# Editing a helical minibinder against a ParB-like nuclease domain protein

## The starting design

The starting design was a 63-residue minibinder with two helices, modelled against a ParB-like nuclease domain-containing protein from Actinomycetes.

Target sequence: MTKDSDKGHDGNPVLWHGEPEEHDYPAAGRYLSLLTDDARAAAIVESLRLAPVTHHVAKDILRASGLPLLTRDNPHVASDLAKIADGRPLSPVLLVRGDLDAGVAAQIADGYHRVCASYLTDENTDIPVKLVAPIGPGPSRSLEP

Starting binder sequence: GLSPRDRELKRKLLRYLEREKARFAARQARGGLSEEEAERERDSFYDNQATAQHHLEQLRRLE

The predicted pose of the binder on its target:
């Protein structure tokens, strides 16, 4: 516990929950069903549930995703900025790995506005994430090219 | 023109945007959500709208 004058002593201004909210997983699944079939989307969501929390900085997440930075005039970014200012923790972000060889960007399956708010606070904000491969992790991808 | 795969993605994006808007409006109209639950519903809805709209715009550039 640090003495708080605005955020944190070390310039790490964002407080985070240790795990995603359960609601985040079905929402991510509905989004991922846009990009692949329902069975694969469900498998990716299950992988996200089981994945460990790791960390990536806000600028890297946005750049890997190819999504634009949303700013303070977006009311949902503003809401997340207000949570940050009030010391209210944010939920970790759900990510699906891209594919450099195929030109496929990483997907922010949940947490886009939180990434933007974190970036606006400090582009190097370290964000807890769950990050998984899009289909069939590791050596069991023999059905892929 | 769009590839068959990209054309299907565009149809899915348009349907998704409309269906999620309707789903969100119905949840708001039904009520009974705590303040925290309503905030989570808004967060998820607007995250996904922004991302889907971006993908749709990218496809329109390829048409």
């Amino acid at each position: 516990m640090t003495k708080d004058s605005d955020k944190g002593h070390d310039g790490n201004p964002v407080l985070w929950h240790g795990e995603p909210e359960e609601h985040d997983y079905p929402a991510a699944g509905r989004y991922l069903s846009l990009l692949t079939d329902d069975a694969r989307a469900a498998a990716i969501v299950e992988s996200l549930r089981l994945a460990p929390v790791t960390h990536h900085v806000a600028k890297d997440i946005l750049r890997a995703s190819g999504l634009p930075l949303l700013t303070r005039d977006n009311p949902h970014v503003a809401s997340d900025l207000a949570k940050i200012a009030d010391g209210r923790p944010l939920s970790p972000v759900l990510l699906v790995r891209g594919d450099l060889d195929a030109g496929v960007a990483a997907q922010i399956a949940d947490g886009y506005h939180r990434v933007c708010a974190s970036y606006l606070t400090d582009e190097n904000t370290d964000i807890p994430v769950k990050l998984v491969a899009p289909i069939g992790p590791g050596p069991s991808r023999s059905l892929e090219p | 023109g769009l590839s068959p795969r990209d054309r299907e993605l565009k149809r899915k994006l348009l349907r998704y945007l409309e269906r999620e808007k309707a789903r969100f409006a119905a949840r708001q109209a039904r009520g009974g959500l705590s303040e925290e639950e309503a905030e989570r519903e808004r967060d998820s809805f607007y995250d996904n709208q922004a991302t889907a709209q971006h993908h749709l715009e990218q496809l329109r550039r390829l048409e």

The binder's first helix lay along a target helix, with Leu13 and Tyr16 against the target's Leu34 and Glu20 in a salt bridge with the target's Arg30. The second helix made most of the contacts. Its early turns faced the target's Glu21, His23, Lys83 and Arg88, its middle met the target's Tyr31 and the segment from Gly111 to His113, and its later turns reached a target loop bearing Leu67 and Pro68.

All structures were predicted, and each effect came from comparing computed interfaces rather than from measurement. Every mutant carried a single edit to the incumbent, the best design up to that point, and was ranked against it.

## The target's Gly111 to His113 segment

The first mutant changed binder Asp47 to Glu. In the middle of the second helix, the aspartate had rested against the target's Gly111, Tyr112 and His113, hydrogen bonding to their backbone and to the His113 side chain. It also lay near the like-charged Asp110 of the target. The mutant ranked worse, and the starting design was kept. No reliable binding arrangement was predicted, so the new contacts could not be read. Glutamate keeps the charge but adds a methylene group, which may have been too much for such a close fit.

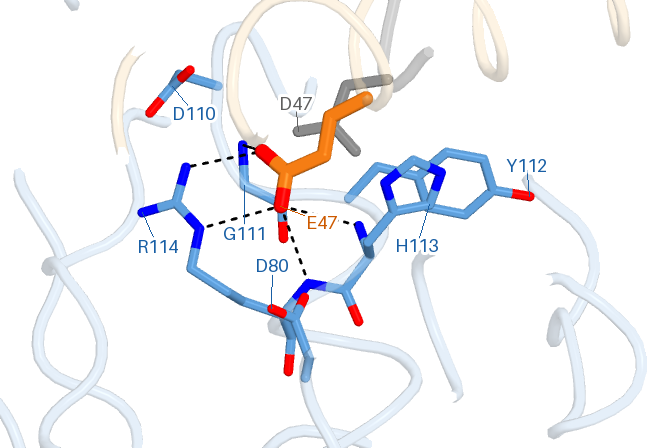
Binder Asp47 to Glu beside target Asp110 to Arg114, with the old side chain in gray, the new one in orange and target residues in blue. Only one of the repeated predictions is pictured each time, with dashes for its possible hydrogen bonds; the text follows the consensus of the predictions, so the two can differ.

Another mutant took binder Asp47 to Thr, offering a small, neutral hydroxyl side chain in place of the carboxylate that bonded to this segment. It too ranked worse and was set aside. Its placement on the target was again uncertain. Threonine branches right next to the backbone, so it plausibly crowded the site without reproducing the aspartate's hydrogen bonds.

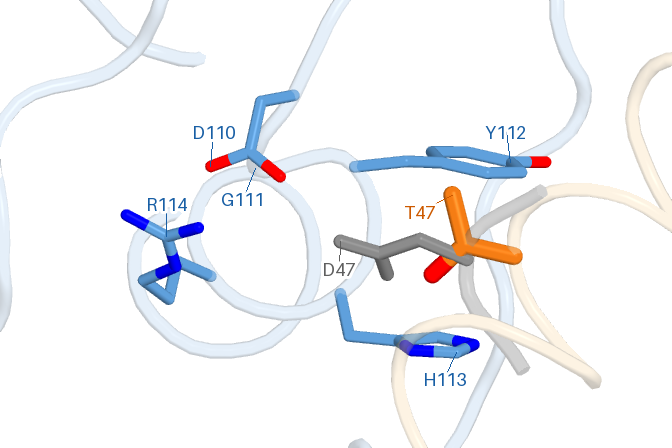
Binder Asp47 to Thr, shown with target Asp110, Gly111, Tyr112, His113 and Arg114.

## The target loop at Leu67 and Pro68

Binder His54, late in the second helix, had leaned on the target's Leu67 and Pro68. Editing His54 to Ile left the ranking essentially unchanged, and the starting design remained the incumbent. The isoleucine kept both contacts and also reached the target's Tyr112. Elsewhere, binder Arg40 gained a salt bridge to target Glu21, while binder Asp47 lost its hydrogen bond to the backbone of target Tyr112. These changes may have offset one another, and the nonpolar loop seemed to accept either side chain.

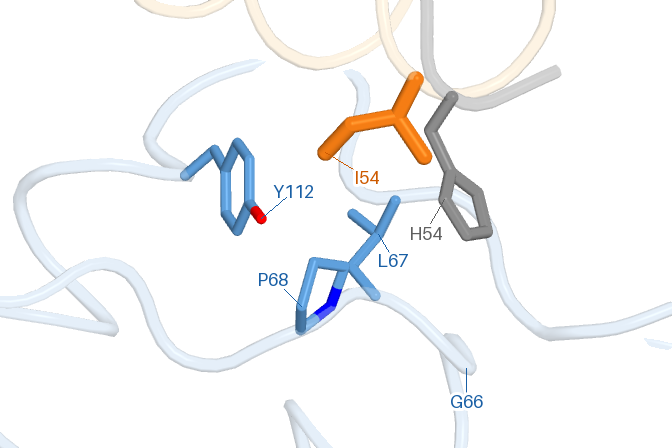
Binder His54 to Ile with target Gly66, Leu67, Pro68 and Tyr112.

## The edge at target Glu21 and His23

Early in the second helix, binder Arg40 had lain against the target's Glu21 and His23. The mutant with Arg40 to Trp ranked about level with the incumbent and was not adopted. The tryptophan only grazed those residues, and the hydrogen bond from binder Asp47 to the target's Tyr112 backbone disappeared. Since so different a side chain mattered so little, the arginine's packing was probably a minor contribution.

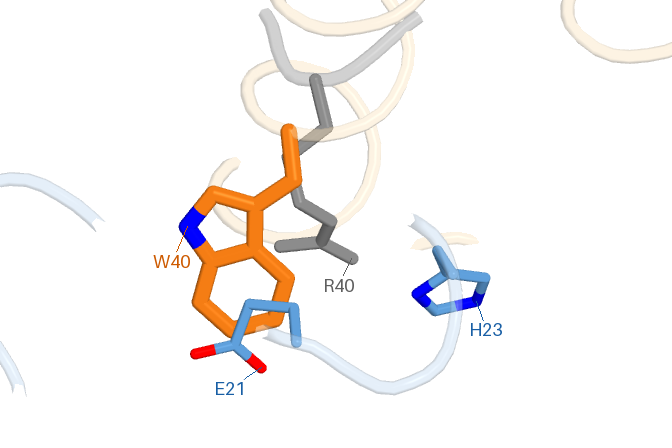
Binder Arg40 to Trp next to target Glu21 and His23.

The neighboring edit was binder Glu41 to Val, at a position that had made only glancing contact with the target's His23. This mutant ranked better and became the incumbent. Valine's contact with His23 was just as faint, and the gains appeared elsewhere: binder Arg40 formed a salt bridge with target Glu21, and binder Glu20 settled against target Arg30. Removing an acid may have freed Arg40 to pair with the target. That bridge had also appeared with Ile54 without a net benefit, however, so the contacts gave only a partial explanation.

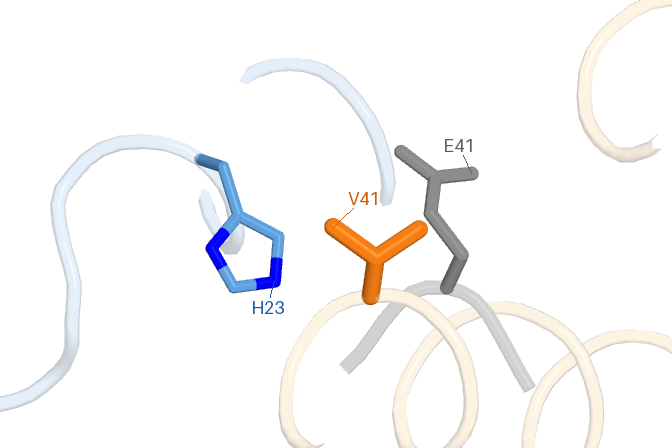
Binder Glu41 to Val with target His23.

## The target helix bearing Tyr31 and Leu34

In the first helix, binder Leu13 had made a nonpolar contact with the target's Leu34. Changing Leu13 to Trp produced a mutant that ranked far worse, and it was discarded. The prediction did not settle on a dependable complex. A likely cause was that the fused rings of tryptophan were too large for the space between the binder and this target helix.

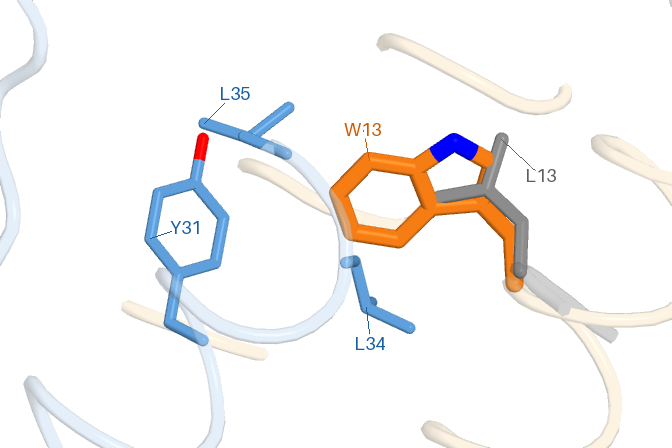
Binder Leu13 to Trp facing target Tyr31, Leu34 and Leu35.

From the second helix, binder Ala52 had only brushed the target's Tyr31. Ala52 to Val made no appreciable difference to the ranking, so alanine stayed. The valine did sit against Tyr31, but binder Leu13 lost contact with target Leu34. The added bulk appeared to trade one nonpolar contact for another.

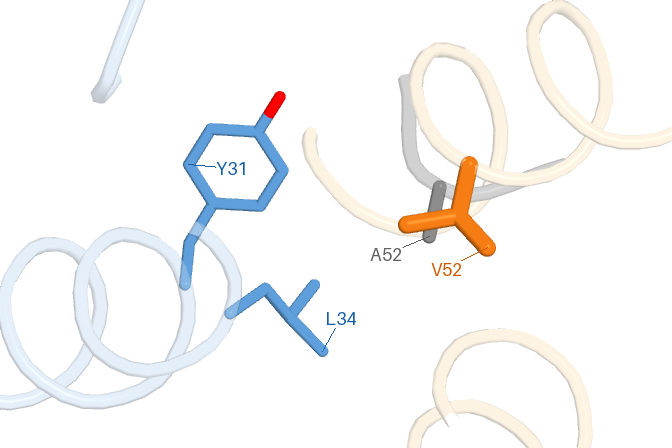
Binder Ala52 to Val near target Tyr31 and Leu34.

The next mutant changed binder Leu13 to Phe, again at the position resting on the target's Leu34. It ranked about the same as the incumbent, which was retained. Phenylalanine met Leu34 as leucine had and found no additional partner. Taken with the tryptophan result, this suggested room for a single aromatic ring but no reward for the extra size.

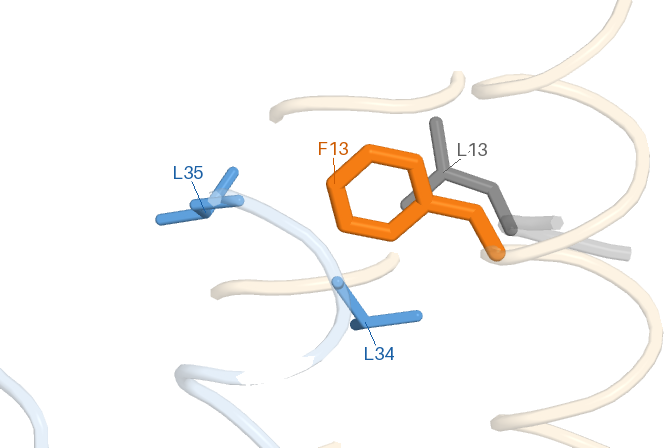
Binder Leu13 to Phe with target Leu34 and Leu35.

## The start of the binder's first helix

Binder Asp6 had no persistent contact with the target. With the edit Asp6 to Thr, the design ranked worse, and the aspartate was kept. The threonine had no lasting target partner either, so the contacts did not explain the decline. An effect within the binder was possible, since acidic residues tend to stabilize the start of a helix and threonine is a relatively poor helix former.

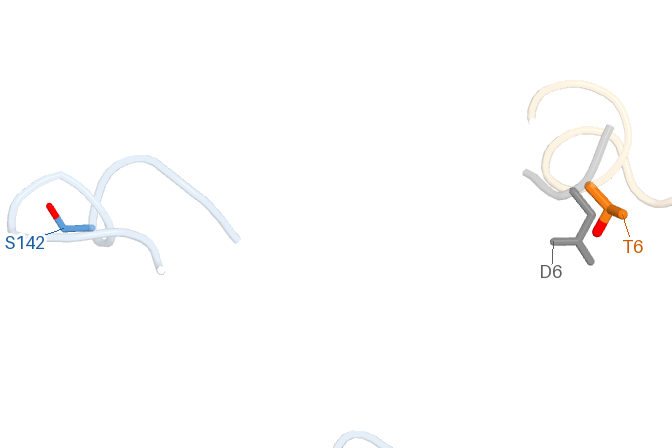
Binder Asp6 to Thr, shown with target Ser142.

## The surface between target Tyr31 and Asp110

Binder Asn48, in the middle of the second helix, had touched the target at Tyr31. The edit Asn48 to His ranked better and was carried forward alongside Val41. Histidine kept the Tyr31 contact, extended to the target's Ala27 and Asp110, and hydrogen bonded to the backbone of target Ala109. Its ring probably suited the site by combining a flat surface for packing with nitrogens able to hydrogen bond, allowing it to span a target helix and the neighboring strand.

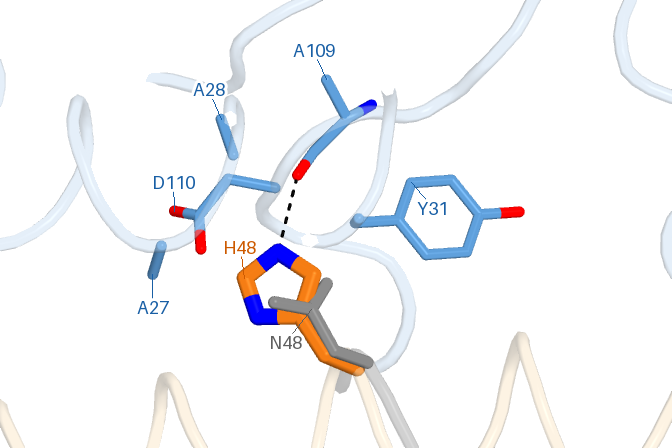
Binder Asn48 to His among target Ala27, Ala28, Tyr31, Ala109 and Asp110.

## The patch at target Leu34 and Leu35

One helical turn before Leu13, binder Leu9 had scarcely reached the target's Leu34. The mutant carrying Leu9 to Phe ranked better and took over as the incumbent. The phenyl ring lay against both Leu34 and Leu35 of the target, and binder Thr51 gained a contact with target Tyr112. The longer side chain likely closed a gap over this nonpolar patch. That would explain why the same exchange had done little at position 13, where leucine was already in contact.

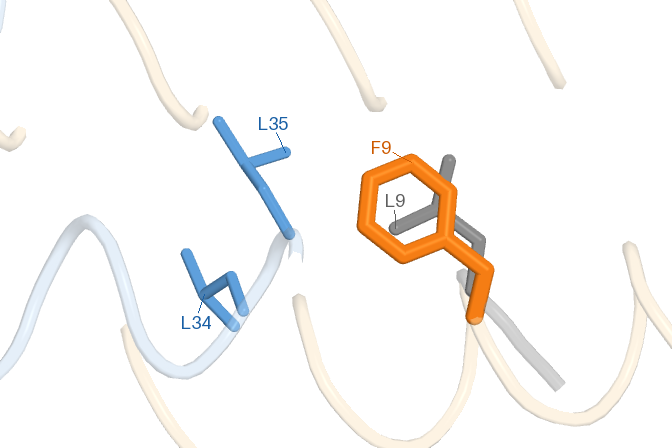
Binder Leu9 to Phe with target Leu34 and Leu35.

## The end of the binder's second helix

Binder Arg61, near the C terminus, had no regular partner on the target. The ranking held steady after Arg61 to Ala, and the edit was not kept. Alanine likewise stayed clear of the target, consistent with a position outside the interface.

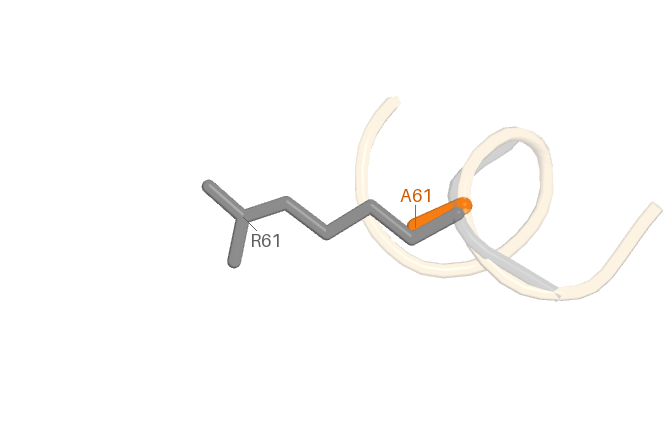
Binder Arg61 to Ala, with no target residue close enough to be drawn.

## The target segment from Asp110 to Arg114

The following mutant changed binder Asp47 to Leu. In the incumbent, which now held Phe9, Val41 and His48, the aspartate lay against the target's Gly111 and His113 and hydrogen bonded to both. It also formed a salt bridge with target Arg114 while remaining close to target Asp110. The mutant ranked far worse and was dropped. It yielded no trustworthy docked structure. Leucine probably pushed nonpolar bulk against backbone groups and polar side chains that it could not hydrogen bond with.

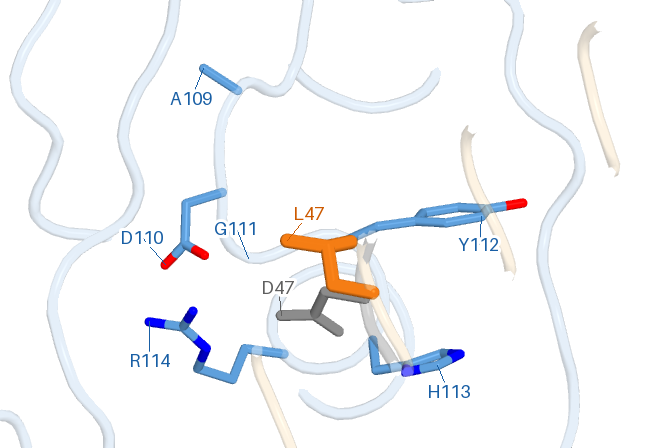
Binder Asp47 to Leu, laid onto the earlier design's pose, with target Ala109 to Arg114.

Binder Asp47 to Gly removed the side chain that made those same hydrogen bonds and the salt bridge. This mutant ranked better, becoming the new incumbent. Glycine only skimmed the target's Tyr112 and His113. Binder Val41 now sat against target His23, whereas binder Glu39 lost its packing and salt bridge with target Lys83, and binder Thr51 lost contact with target Tyr112.

With so many contacts lost, the reason was uncertain. One reading fitted all the variants at position 47: the site was cramped, and aspartate's polar bonds only partly offset the cost of confining a charge near target Asp110. Glutamate, threonine and leucine would have fitted less well, while glycine avoided both crowding and repulsion.

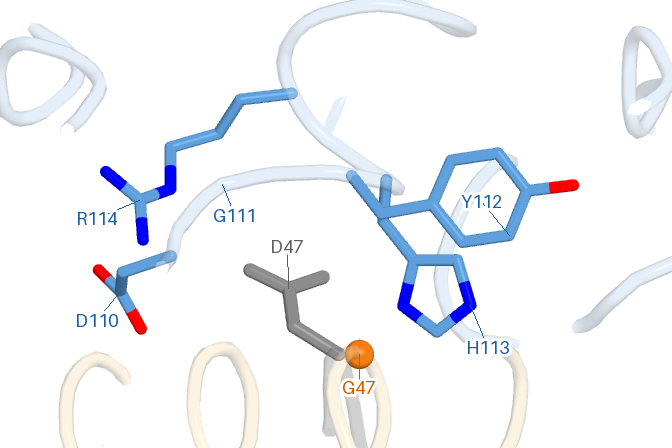
Binder Asp47 to Gly beside target Asp110, Gly111, Tyr112, His113 and Arg114.

## Salt bridges at the rim

Early in the first helix, binder Arg5 had formed a salt bridge with Glu144, near the target's C terminus. Arg5 to Ala ranked on a par with the incumbent, so arginine remained. The alanine made no sustained contact with the target. The lost bridge was probably worth little, as is common for exposed charge pairs near a chain end.

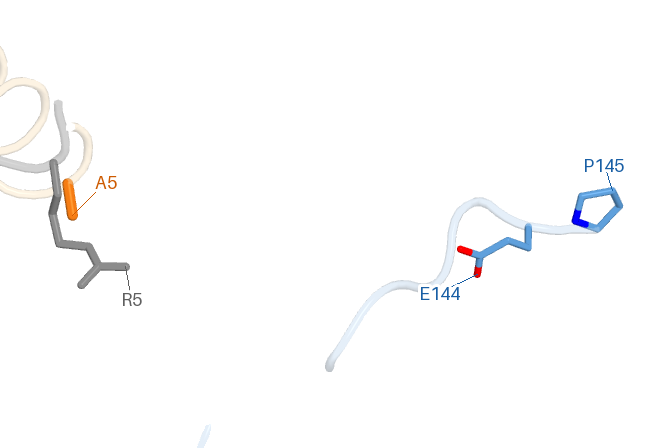
Binder Arg5 to Ala with target Glu144 and Pro145.

Binder Glu39, early in the second helix, had paired with the target's Arg88. Editing Glu39 to Asn moved the ranking neither clearly up nor down, and the incumbent stood. Asparagine gave up the salt bridge and hydrogen bonded to the target's Lys83 instead. This basic edge of the target seemed to accept either polar partner.

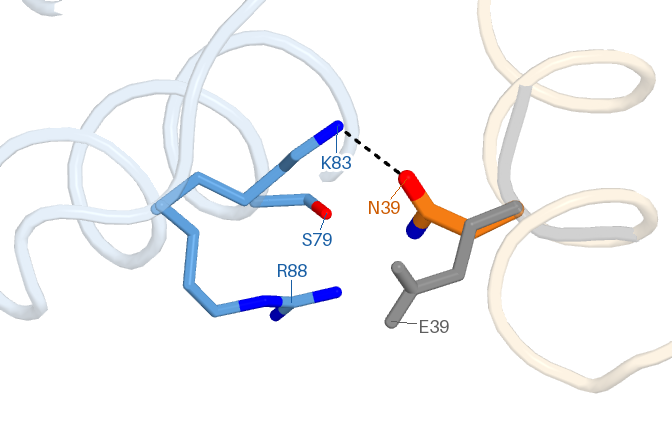
Binder Glu39 to Asn near target Ser79, Lys83 and Arg88.

## The resulting complex

The best design overall combined Leu9 to Phe, Glu41 to Val, Asp47 to Gly and Asn48 to His. It ranked far better than the starting design, and its interface was predicted with confidence.

Final binder sequence: GLSPRDREFKRKLLRYLEREKARFAARQARGGLSEEEAERVRDSFYGHQATAQHHLEQLRRLE

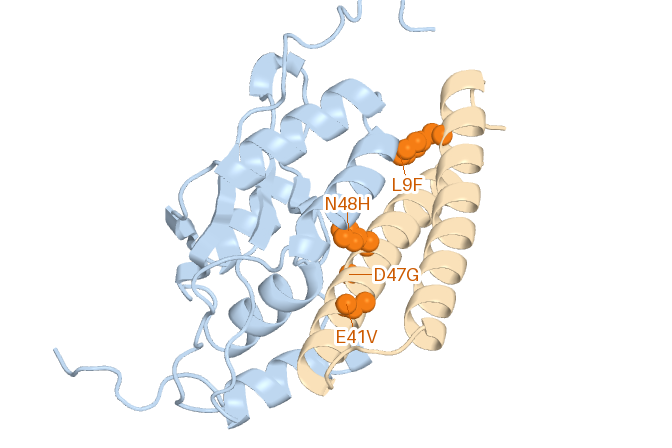
The whole final complex, with the target in pale blue, the binder in pale orange and the side chains that differ from the start as orange spheres.

## What the target wants from a binder

The predictions favored nonpolar coverage of the target's Leu34 and Leu35, with phenylalanine at binder position 9 and leucine or phenylalanine at 13. At binder position 48 they favored histidine, which joined the target's Tyr31 to its Ala109 and Asp110. They preferred glycine at 47, facing the target's Tyr112 and His113, and valine over glutamate at 41, beside the target's His23.

Unedited binder residues completed the modelled interface, although their preferences were not tested. Tyr16 covered the target's Arg30, Tyr31 and Leu34, while Thr51 and His55 also met Tyr31. Tyr46 lay on target His76 and Ala50 on target Tyr112. Glu20 and Asp43 paired with the target's Arg30 and Arg114, respectively.

Binder positions 5, 39, 40, 52, 54 and 61 each tolerated the one alternative tried, so neither an extra contact nor a rim salt bridge guaranteed a better rank. The predictions argued most strongly against leucine at 47 and tryptophan at 13. They also disfavored glutamate or threonine at 47, and threonine at 6 despite its lack of steady target contact. Overall, they favored added bulk where it reached uncovered target surface, and no side chain where the second helix passed the target's Gly111 to His113.